# Side-chain requirements of a nanobody against a DUF3970 protein

A lone tryptophan lies on a strand of the DUF3970 domain-containing protein from Bacillaceae, in a site that mixes glutamates with aromatic and aliphatic side chains. This protein is the target, and the binder is a nanobody. Every structure and every judgement of binding here comes from computation, not experiment.

Target sequence: MKGESIMKVEIKKFELIEMYVEDKEYDVVNKEINKYRKQGFSATNPTTQYRHPGNEEDKTYWSKLTKKVEII

Starting nanobody: EVQLVESGGRLVRTGGSLRLSCAASGRTSGIYNMGWFRQAPGKEREVVAAILISSGTAMHADFVKGRFTISRDNAKNTVYLQMNSLKPEDTAVYYCAAFALSSSGTIESYWGQGTQVTVSS

The two are predicted to dock like this:
Amino acid sequence: MKGESIMKVEIKKFELIEMYVEDKEYDVVNKEINKYRKQGFSATNPTTQYRHPGNEEDKTYWSKLTKKVEII
Amino acid sequence: EVQLVESGGRLVRTGGSLRLSCAASGRTSGIYNMGWFRQAPGKEREVVAAILISSGTAMHADFVKGRFTISRDNAKNTVYLQMNSLKPEDTAVYYCAAFALSSSGTIESYWGQGTQVTVSS
């Protein structure tokens, strides 16, 4: 009886480069996201945060940009 | 807070080389990534290179691949951009940025003042 073909497994390792876009205006973040997507980043939808909780003047919008980089 | 101080931008000839430095000071322990961005007159800011502080894993934009190299010096909290084979289209203000997640979970980004690189023909 012939043996089974040996499955060859190649393990690739990746790290994530994470960057952030932040601005007081949603439209600015959204435009920045689209620019970095052209450079191969994935981006989260813009969401809000407050640098000082309870202060509307500290409200900003942010997005996380990620890109996988293969470790060789 | 984190402060970033860039240095090394100057006028160089086409084909020349230049090394930019970005020193981070202050509360640097939360920084995960640092990177170099550039903005030429009349153009949008674009990422040039980025590096993970813990591992040294780096990415470089396609338009600089093979010519520019980002690196780090953990002892000095400094990242570098080695720029070789410079072209006139590399003329821009180069910005250092650092990215962190605070202990309270807020997203923090820090930017340097920018350093001008001008490549003459």
């Amino acid at each position: 009886m012939k043996g089974e073909s040996i499955m060859k497994v190649e393990i690739k390792k990746f790290e994530l480069i994470e960057m952030y876009v932040e601005d007081k205006e949603y439209d600015v973040v959204n435009k920045e996201i689209n620019k970095y997507r052209k450079q191969g980043f994935s981006a989260t939808n813009p969401t809000t945060q407050y640098r000082h909780p309870g202060n509307e003047e500290d409200k900003t919008y942010w997005s996380k940009l990620t890109k996988k980089v293969e470790i060789i | 807070e984190v402060q970033l101080v860039e240095s090394g931008g100057r006028l160089v000839r086409t084909g020349g080389s230049l090394r930019l430095s970005c020193a981070a000071s202050g509360r640097t322990s939360g920084i995960y990534n640092m990177g170099w961005f550039r903005q030429a007159p009349g153009k949008e800011r674009e990422v040039v290179a980025a590096i993970l502080i813990s591992s040294g894993t780096a990415m470089h934009a396609d338009f600089v691949k093979g010519r520019f190299t980002i690196s780090r010096d953990n002892a000095k909290n400094t990242v570098y951009l080695q720029m070789n084979s410079l072209k006139p289209e590399d003329t821009a203000v180069y910005y250092c940025a650092a990215f962190a997640l605070s202990s309270s979970g807020t997203i923090e980004s820090y930017w340097g003042q920018g350093t001008q690189v001008t490549v003459s023909s």

Residues are numbered sequentially along each chain, not by an antibody scheme. Each candidate is built from, and compared with, the best design so far, called the template.

## CDR1 and CDR2

The first candidate carries valine in place of Met59, in CDR2, and is a poorer predicted binder than the starting nanobody. Neither can be placed on the target with confidence, so contacts cannot explain the difference. Methionine stays.

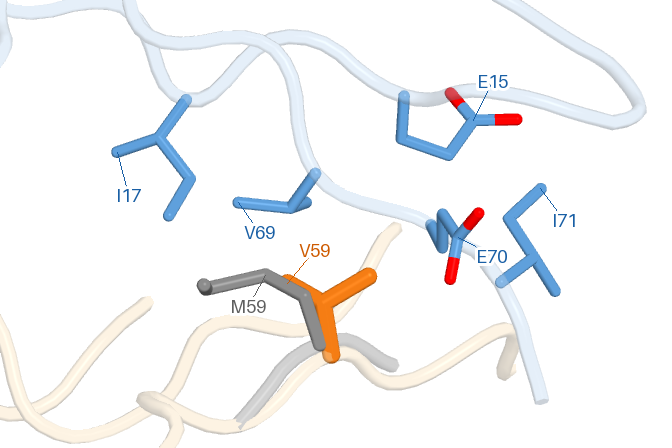
Valine (orange) in place of binder Met59 (gray, overlaid on the new pose), with target Glu15, Ile17 and Val69 in blue. Only one of the repeated predictions is pictured each time, with dashes for its possible hydrogen bonds; the text counts only contacts that most of the models share.

Threonine in place of Asn33, in CDR1, makes a far better predicted binder. The nanobody now adopts a well-defined pose, in which Thr33 forms a hydrogen bond to the backbone of target Glu18. A short, branched side chain holds its hydroxyl in few orientations, which plausibly suits a close approach to the strand. This candidate becomes the template.

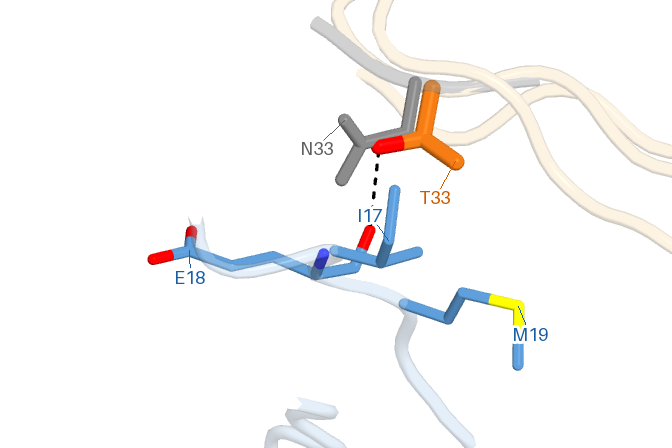
Threonine in place of Asn33, beside target Ile17, Glu18 and Met19.

Leucine in place of Thr33, isoleucine in place of Leu52 and threonine in place of Ser55 are together predicted to be very harmful. No reliable pose remains. In the template, Leu52 rests against target Glu15 and Ile17, and Ser55 hydrogen bonds to that same glutamate. Removing the hydroxyl at position 33 is a likely cause, although the three edits cannot be separated here.

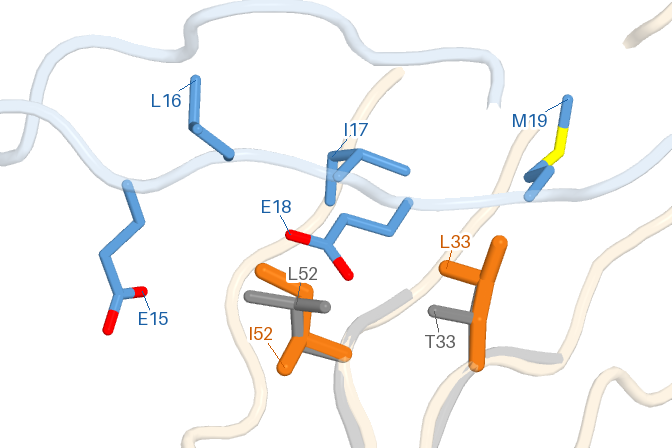
Isoleucine in place of Leu52 and leucine in place of Thr33, along target Glu15 to Met19.

With tyrosine in place of Ala50, in CDR2, the nanobody is a far poorer predicted binder. Alanine only grazes target Ile17 and Met19, and the tyrosine candidate has no dependable placement. Such light contact need not mean spare room, and a phenol ring is probably too large here.

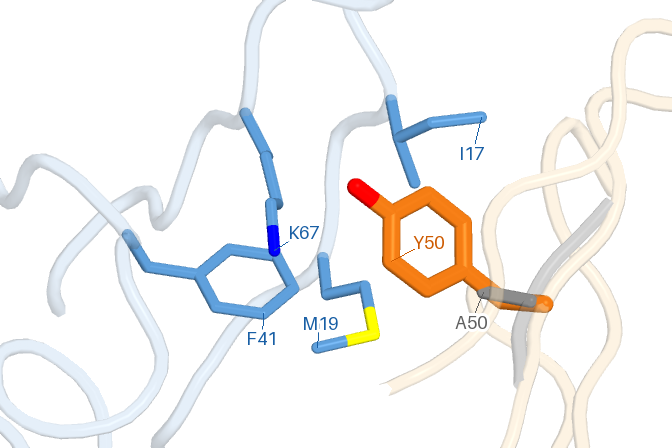
Tyrosine in place of Ala50, with target Ile17, Met19, Phe41 and Lys67.

Valine in place of Met59, now on the Thr33 template, is predicted to be harmful. Methionine lies against target Ile17, Phe41 and Lys67, whereas valine loses the phenylalanine. The shorter side chain apparently cannot span this patch.

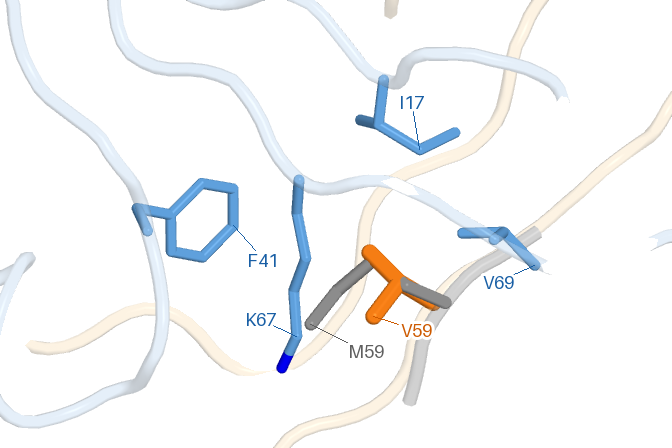
Valine in place of Met59, with target Ile17, Phe41, Lys67 and Val69.

Leucine in place of the neighbouring Ala58 gives a poorer predicted binder. Alanine brushes target Ile17 and Val69, and leucine only the latter. Binder Val47 and Met59 gain contacts with target Met19 and Val69 respectively, but binder Leu52 and Met59 both lose target Ile17. The added bulk seems to shift CDR2 without making useful contact of its own.

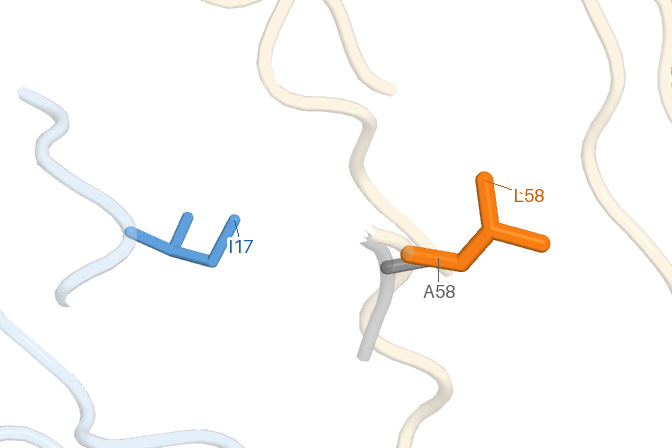
Leucine in place of Ala58, near target Ile17.

## CDR3 and the neighbouring loops

A candidate with phenylalanine in place of Leu52, leucine in place of Phe99 and leucine in place of Ile107 is a far poorer predicted binder. Its position on the target is uncertain. In the template's CDR3, Phe99 meets target Met19 and Tyr20, while Ile107 sits against target Tyr20, Glu22 and Trp62 and makes backbone hydrogen bonds to target Gln49 and Arg51. All three edits preserve hydrophobicity, so shape probably matters at one or more of these positions.

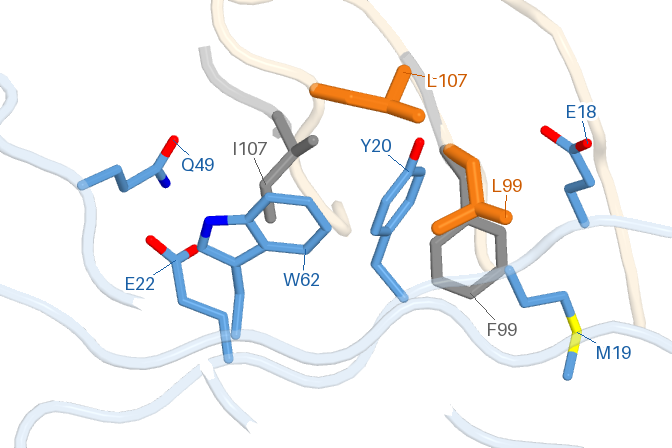
Leucine in place of both Ile107 and Phe99, with target Met19, Tyr20, Glu22 and Trp62.

Tyrosine in place of Leu52, as a single edit, is predicted to be very harmful. The ring still contacts target Glu15 and Ile17, but binder Ile107 loses its backbone hydrogen bond to target Arg51. A like-charge approach between binder Glu44 and target Glu32 also disappears. These distant changes suggest that an aromatic ring here displaces the nanobody as a whole.

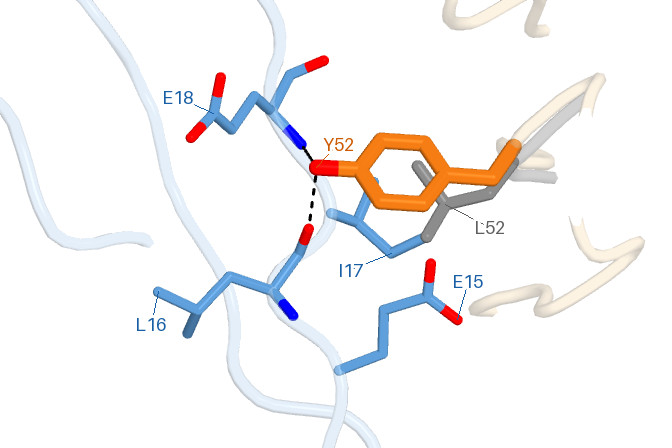
Tyrosine in place of Leu52, along target Glu15 to Glu18.

Combining lysine in place of Tyr32, leucine in place of Thr106 and glutamine in place of Ile107 yields a better predicted binder. In CDR1, Tyr32 contacts target Glu18 and Tyr20 and hydrogen bonds to the latter; lysine exchanges these interactions for a salt bridge to the glutamate. Leu106 settles against target Gln49, where threonine only skims target Gln49, Tyr50 and Arg51. Gln107 keeps target Tyr20, Trp62 and Gln49 as partners but loses Glu22 and Arg51.

Elsewhere, binder Leu101 gains contact with target Tyr20, and binder Glu44 is no longer close to target Glu32. No single edit can be credited from this comparison, and all three pass into the new template.

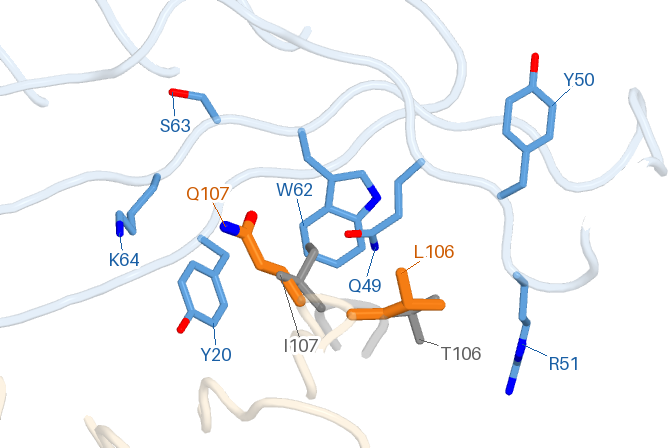
Glutamine in place of Ile107 and leucine in place of Thr106, with target Tyr20, Gln49, Arg51 and Trp62.

Glycine in place of Thr33, proline in place of Gln107 and glycine in place of Ser109 produce a far poorer predicted binder. It has no well-defined pose. The edits remove the hydroxyl that bonds to target Glu18, the backbone NH at binder position 107, and a serine lightly touching target Tyr20, Glu22 and Trp62. Any of these losses, or altered loop flexibility, could contribute.

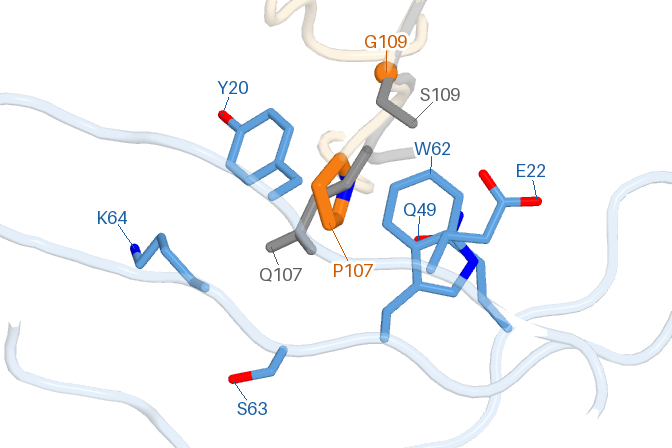
Proline in place of Gln107 and glycine in place of Ser109, with target Tyr20, Glu22, Gln49 and Trp62.

Methionine in place of Leu101, in CDR3, is predicted to be harmless. Leucine rests on target Tyr20 and methionine scarcely reaches it, which suggests that this contact contributes little. With no clear gain, the template keeps leucine.

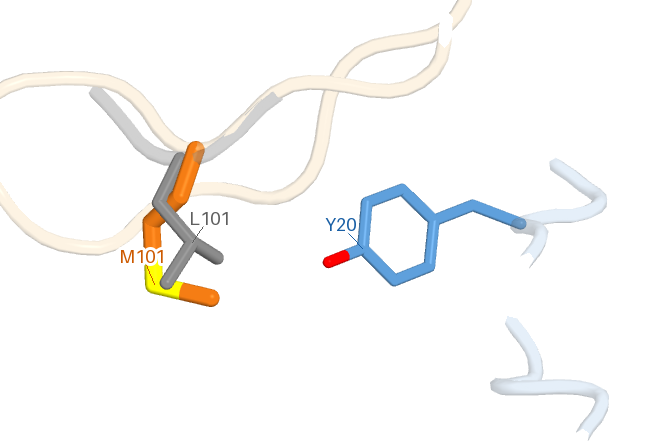
Methionine in place of Leu101, beside target Tyr20.

Tyrosine in place of Ser55, methionine in place of Phe99 and histidine in place of Gln107 are jointly predicted to be very harmful. Met99 and His107 retain their predecessors' partners. Tyr55 leans on target Glu15 without serine's hydrogen bond, binder Thr57 also loses its bond to that glutamate, and binder Leu101 leaves target Tyr20. Depriving the carboxylate of two donors is a plausible cause, though the CDR3 edits may share responsibility.

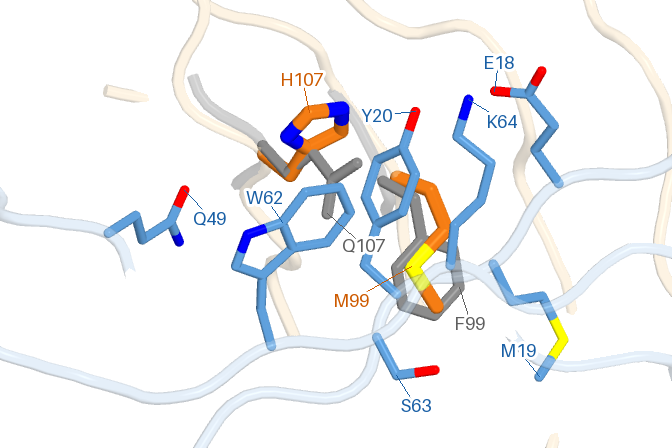
Histidine in place of Gln107 and methionine in place of Phe99, with target Met19, Tyr20, Gln49 and Trp62.

## Positions facing target Glu18 and Trp62

Glycine in place of Thr33, on its own, makes a far poorer predicted binder. The hydrogen bond to the backbone of target Glu18 disappears, glycine makes no consistent contact, and binder Leu101 loses target Tyr20. Since asparagine also fares much worse than threonine, the position appears to need a precisely placed hydrogen-bonding group, and polarity alone seems insufficient.

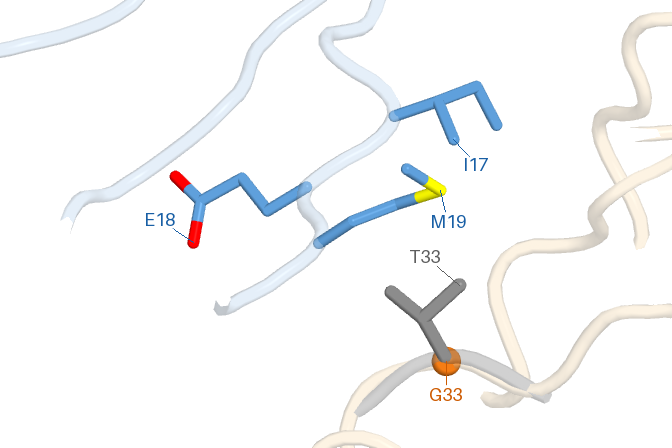
Glycine in place of Thr33, beside target Ile17, Glu18 and Met19.

Isoleucine in place of Gln107, a return to the starting residue, is predicted to be helpful. It keeps the contacts with target Tyr20, Trp62 and Gln49, and recovers both the packing against target Glu22 and the backbone hydrogen bond to target Arg51. Binder Leu106 now reaches that arginine too, although binder Glu44 again approaches target Glu32.

A branched hydrocarbon probably fits the two aromatic rings better than an amide does. This candidate becomes the template. The result also implies that the earlier gain comes from Lys32, Leu106 or both, in spite of the glutamine.

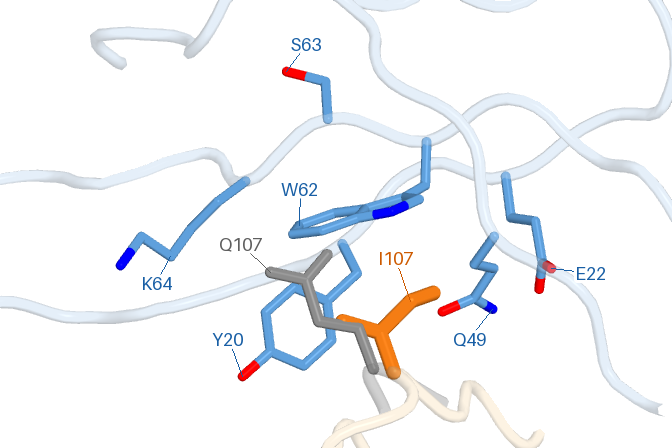
Isoleucine in place of Gln107, with target Tyr20, Glu22, Gln49 and Trp62.

## CDR2 around target Glu15 and Ile17

Threonine in place of Ser55 is predicted to be harmless. It preserves the hydrogen bond to target Glu15 and adds some packing there, without clear benefit, so serine stays. Either small hydroxyl residue seems adequate, which points to positions 33 or 52 as the trouble in the earlier candidate containing this edit.

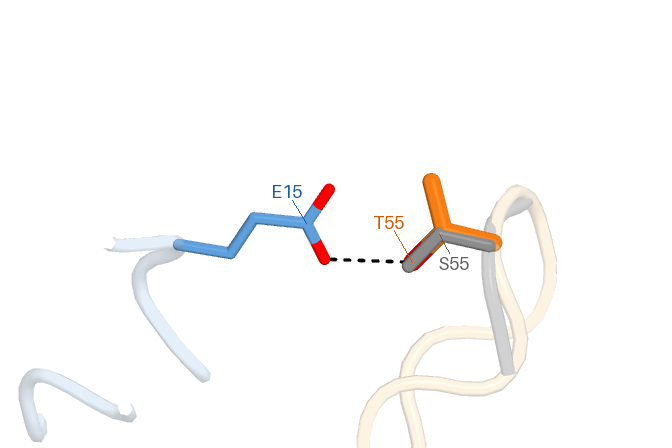
Threonine in place of Ser55, beside target Glu15.

With tryptophan in place of Met59, the candidate is about as good a predicted binder as the template. The indole keeps target Phe41 and Lys67 and trades target Ile17 for Val69, while binder Val47 gains target Met19. One like-charge pair, binder Glu44 with target Glu32, gives way to another, binder Arg45 with target Lys35. Reaching the phenylalanine may be what separates methionine and tryptophan from valine. The template is unchanged.

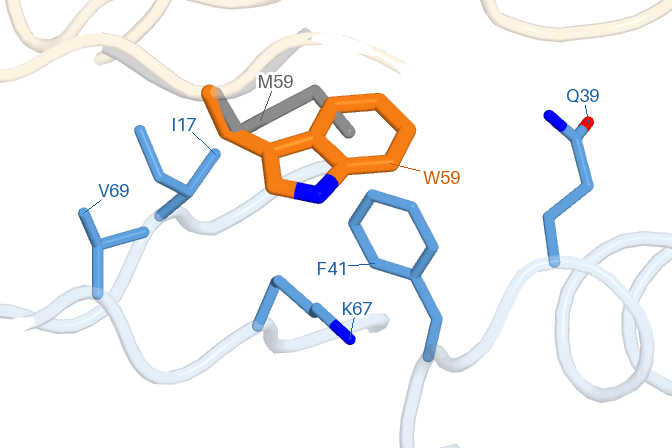
Tryptophan in place of Met59, with target Ile17, Phe41, Lys67 and Val69.

Lysine in place of Thr57 gives a poorer predicted binder. Threonine hydrogen bonds to target Glu15 and nestles against it and target Val69. Lysine makes only glancing contact with target Glu15, Ile17, Val69 and Ile71, and forms no salt bridge. Opposite charge on a long, flexible chain apparently cannot replace a well-placed hydroxyl.

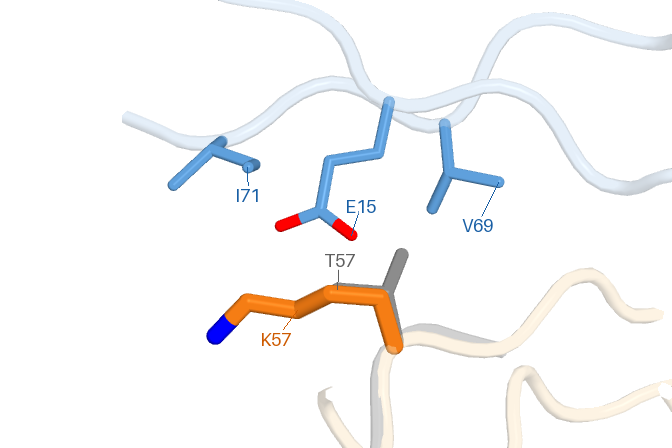
Lysine in place of Thr57, with target Glu15, Val69 and Ile71.

Tyrosine in place of Ala50, repeated on the current template, is predicted to be very harmful. Alanine's slight contact with target Ile17 and Met19 again gives way to an unreliable pose. The same result on two templates supports the inference that space here is limited.

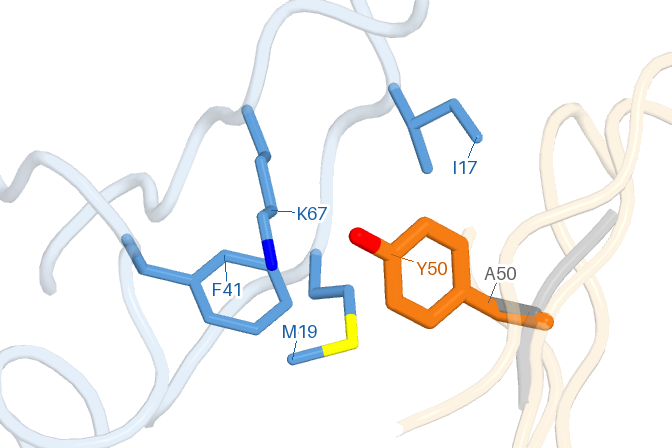
Tyrosine in place of Ala50, near target Ile17, Met19, Phe41 and Lys67.

## The interface as a whole

The best design carries lysine in place of Tyr32, threonine in place of Asn33 and leucine in place of Thr106. It is a far better predicted binder than the start, and its interface is modelled with confidence.

Final nanobody: EVQLVESGGRLVRTGGSLRLSCAASGRTSGIKTMGWFRQAPGKEREVVAAILISSGTAMHADFVKGRFTISRDNAKNTVYLQMNSLKPEDTAVYYCAAFALSSSGLIESYWGQGTQVTVSS

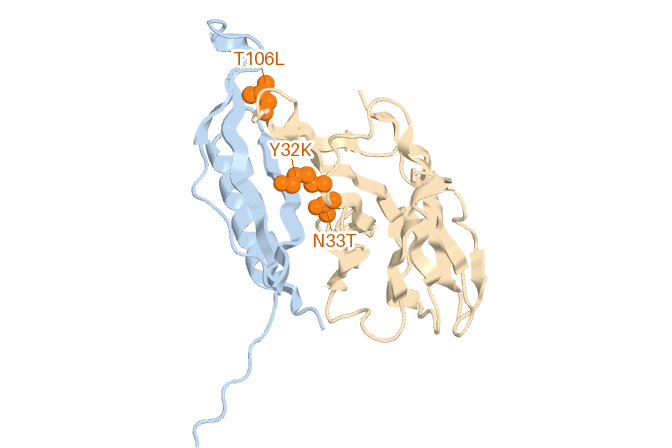
The final complex, with the target pale blue, the binder pale orange and side chains that differ from the start as orange spheres.

Along the target strand from Glu15 to Tyr20, the predictions favor small hydroxyl side chains on the binder: threonine at 33 for the backbone of target Glu18, and serine or threonine at 55 with threonine at 57 for target Glu15. For packing, they favor leucine at binder position 52, methionine or tryptophan at 59, and isoleucine at 107 against target Tyr20 and Trp62. Binder Lys32 and Leu106 are supported as a pair, while Phe99 covers target Met19 and Tyr20 but is never edited alone. The unedited framework also takes part, with binder Phe37, Glu44, Arg45 and Val47 meeting the target helix around Lys35, Tyr36 and Gln39.

On the binder, the predictions disfavor tyrosine at 50 or 52, leucine at 58, valine at 59, lysine at 57 and loss of the hydroxyl at 33. Overall, they favor short, accurately placed hydrogen-bonding groups beside hydrophobic side chains sized to the available space.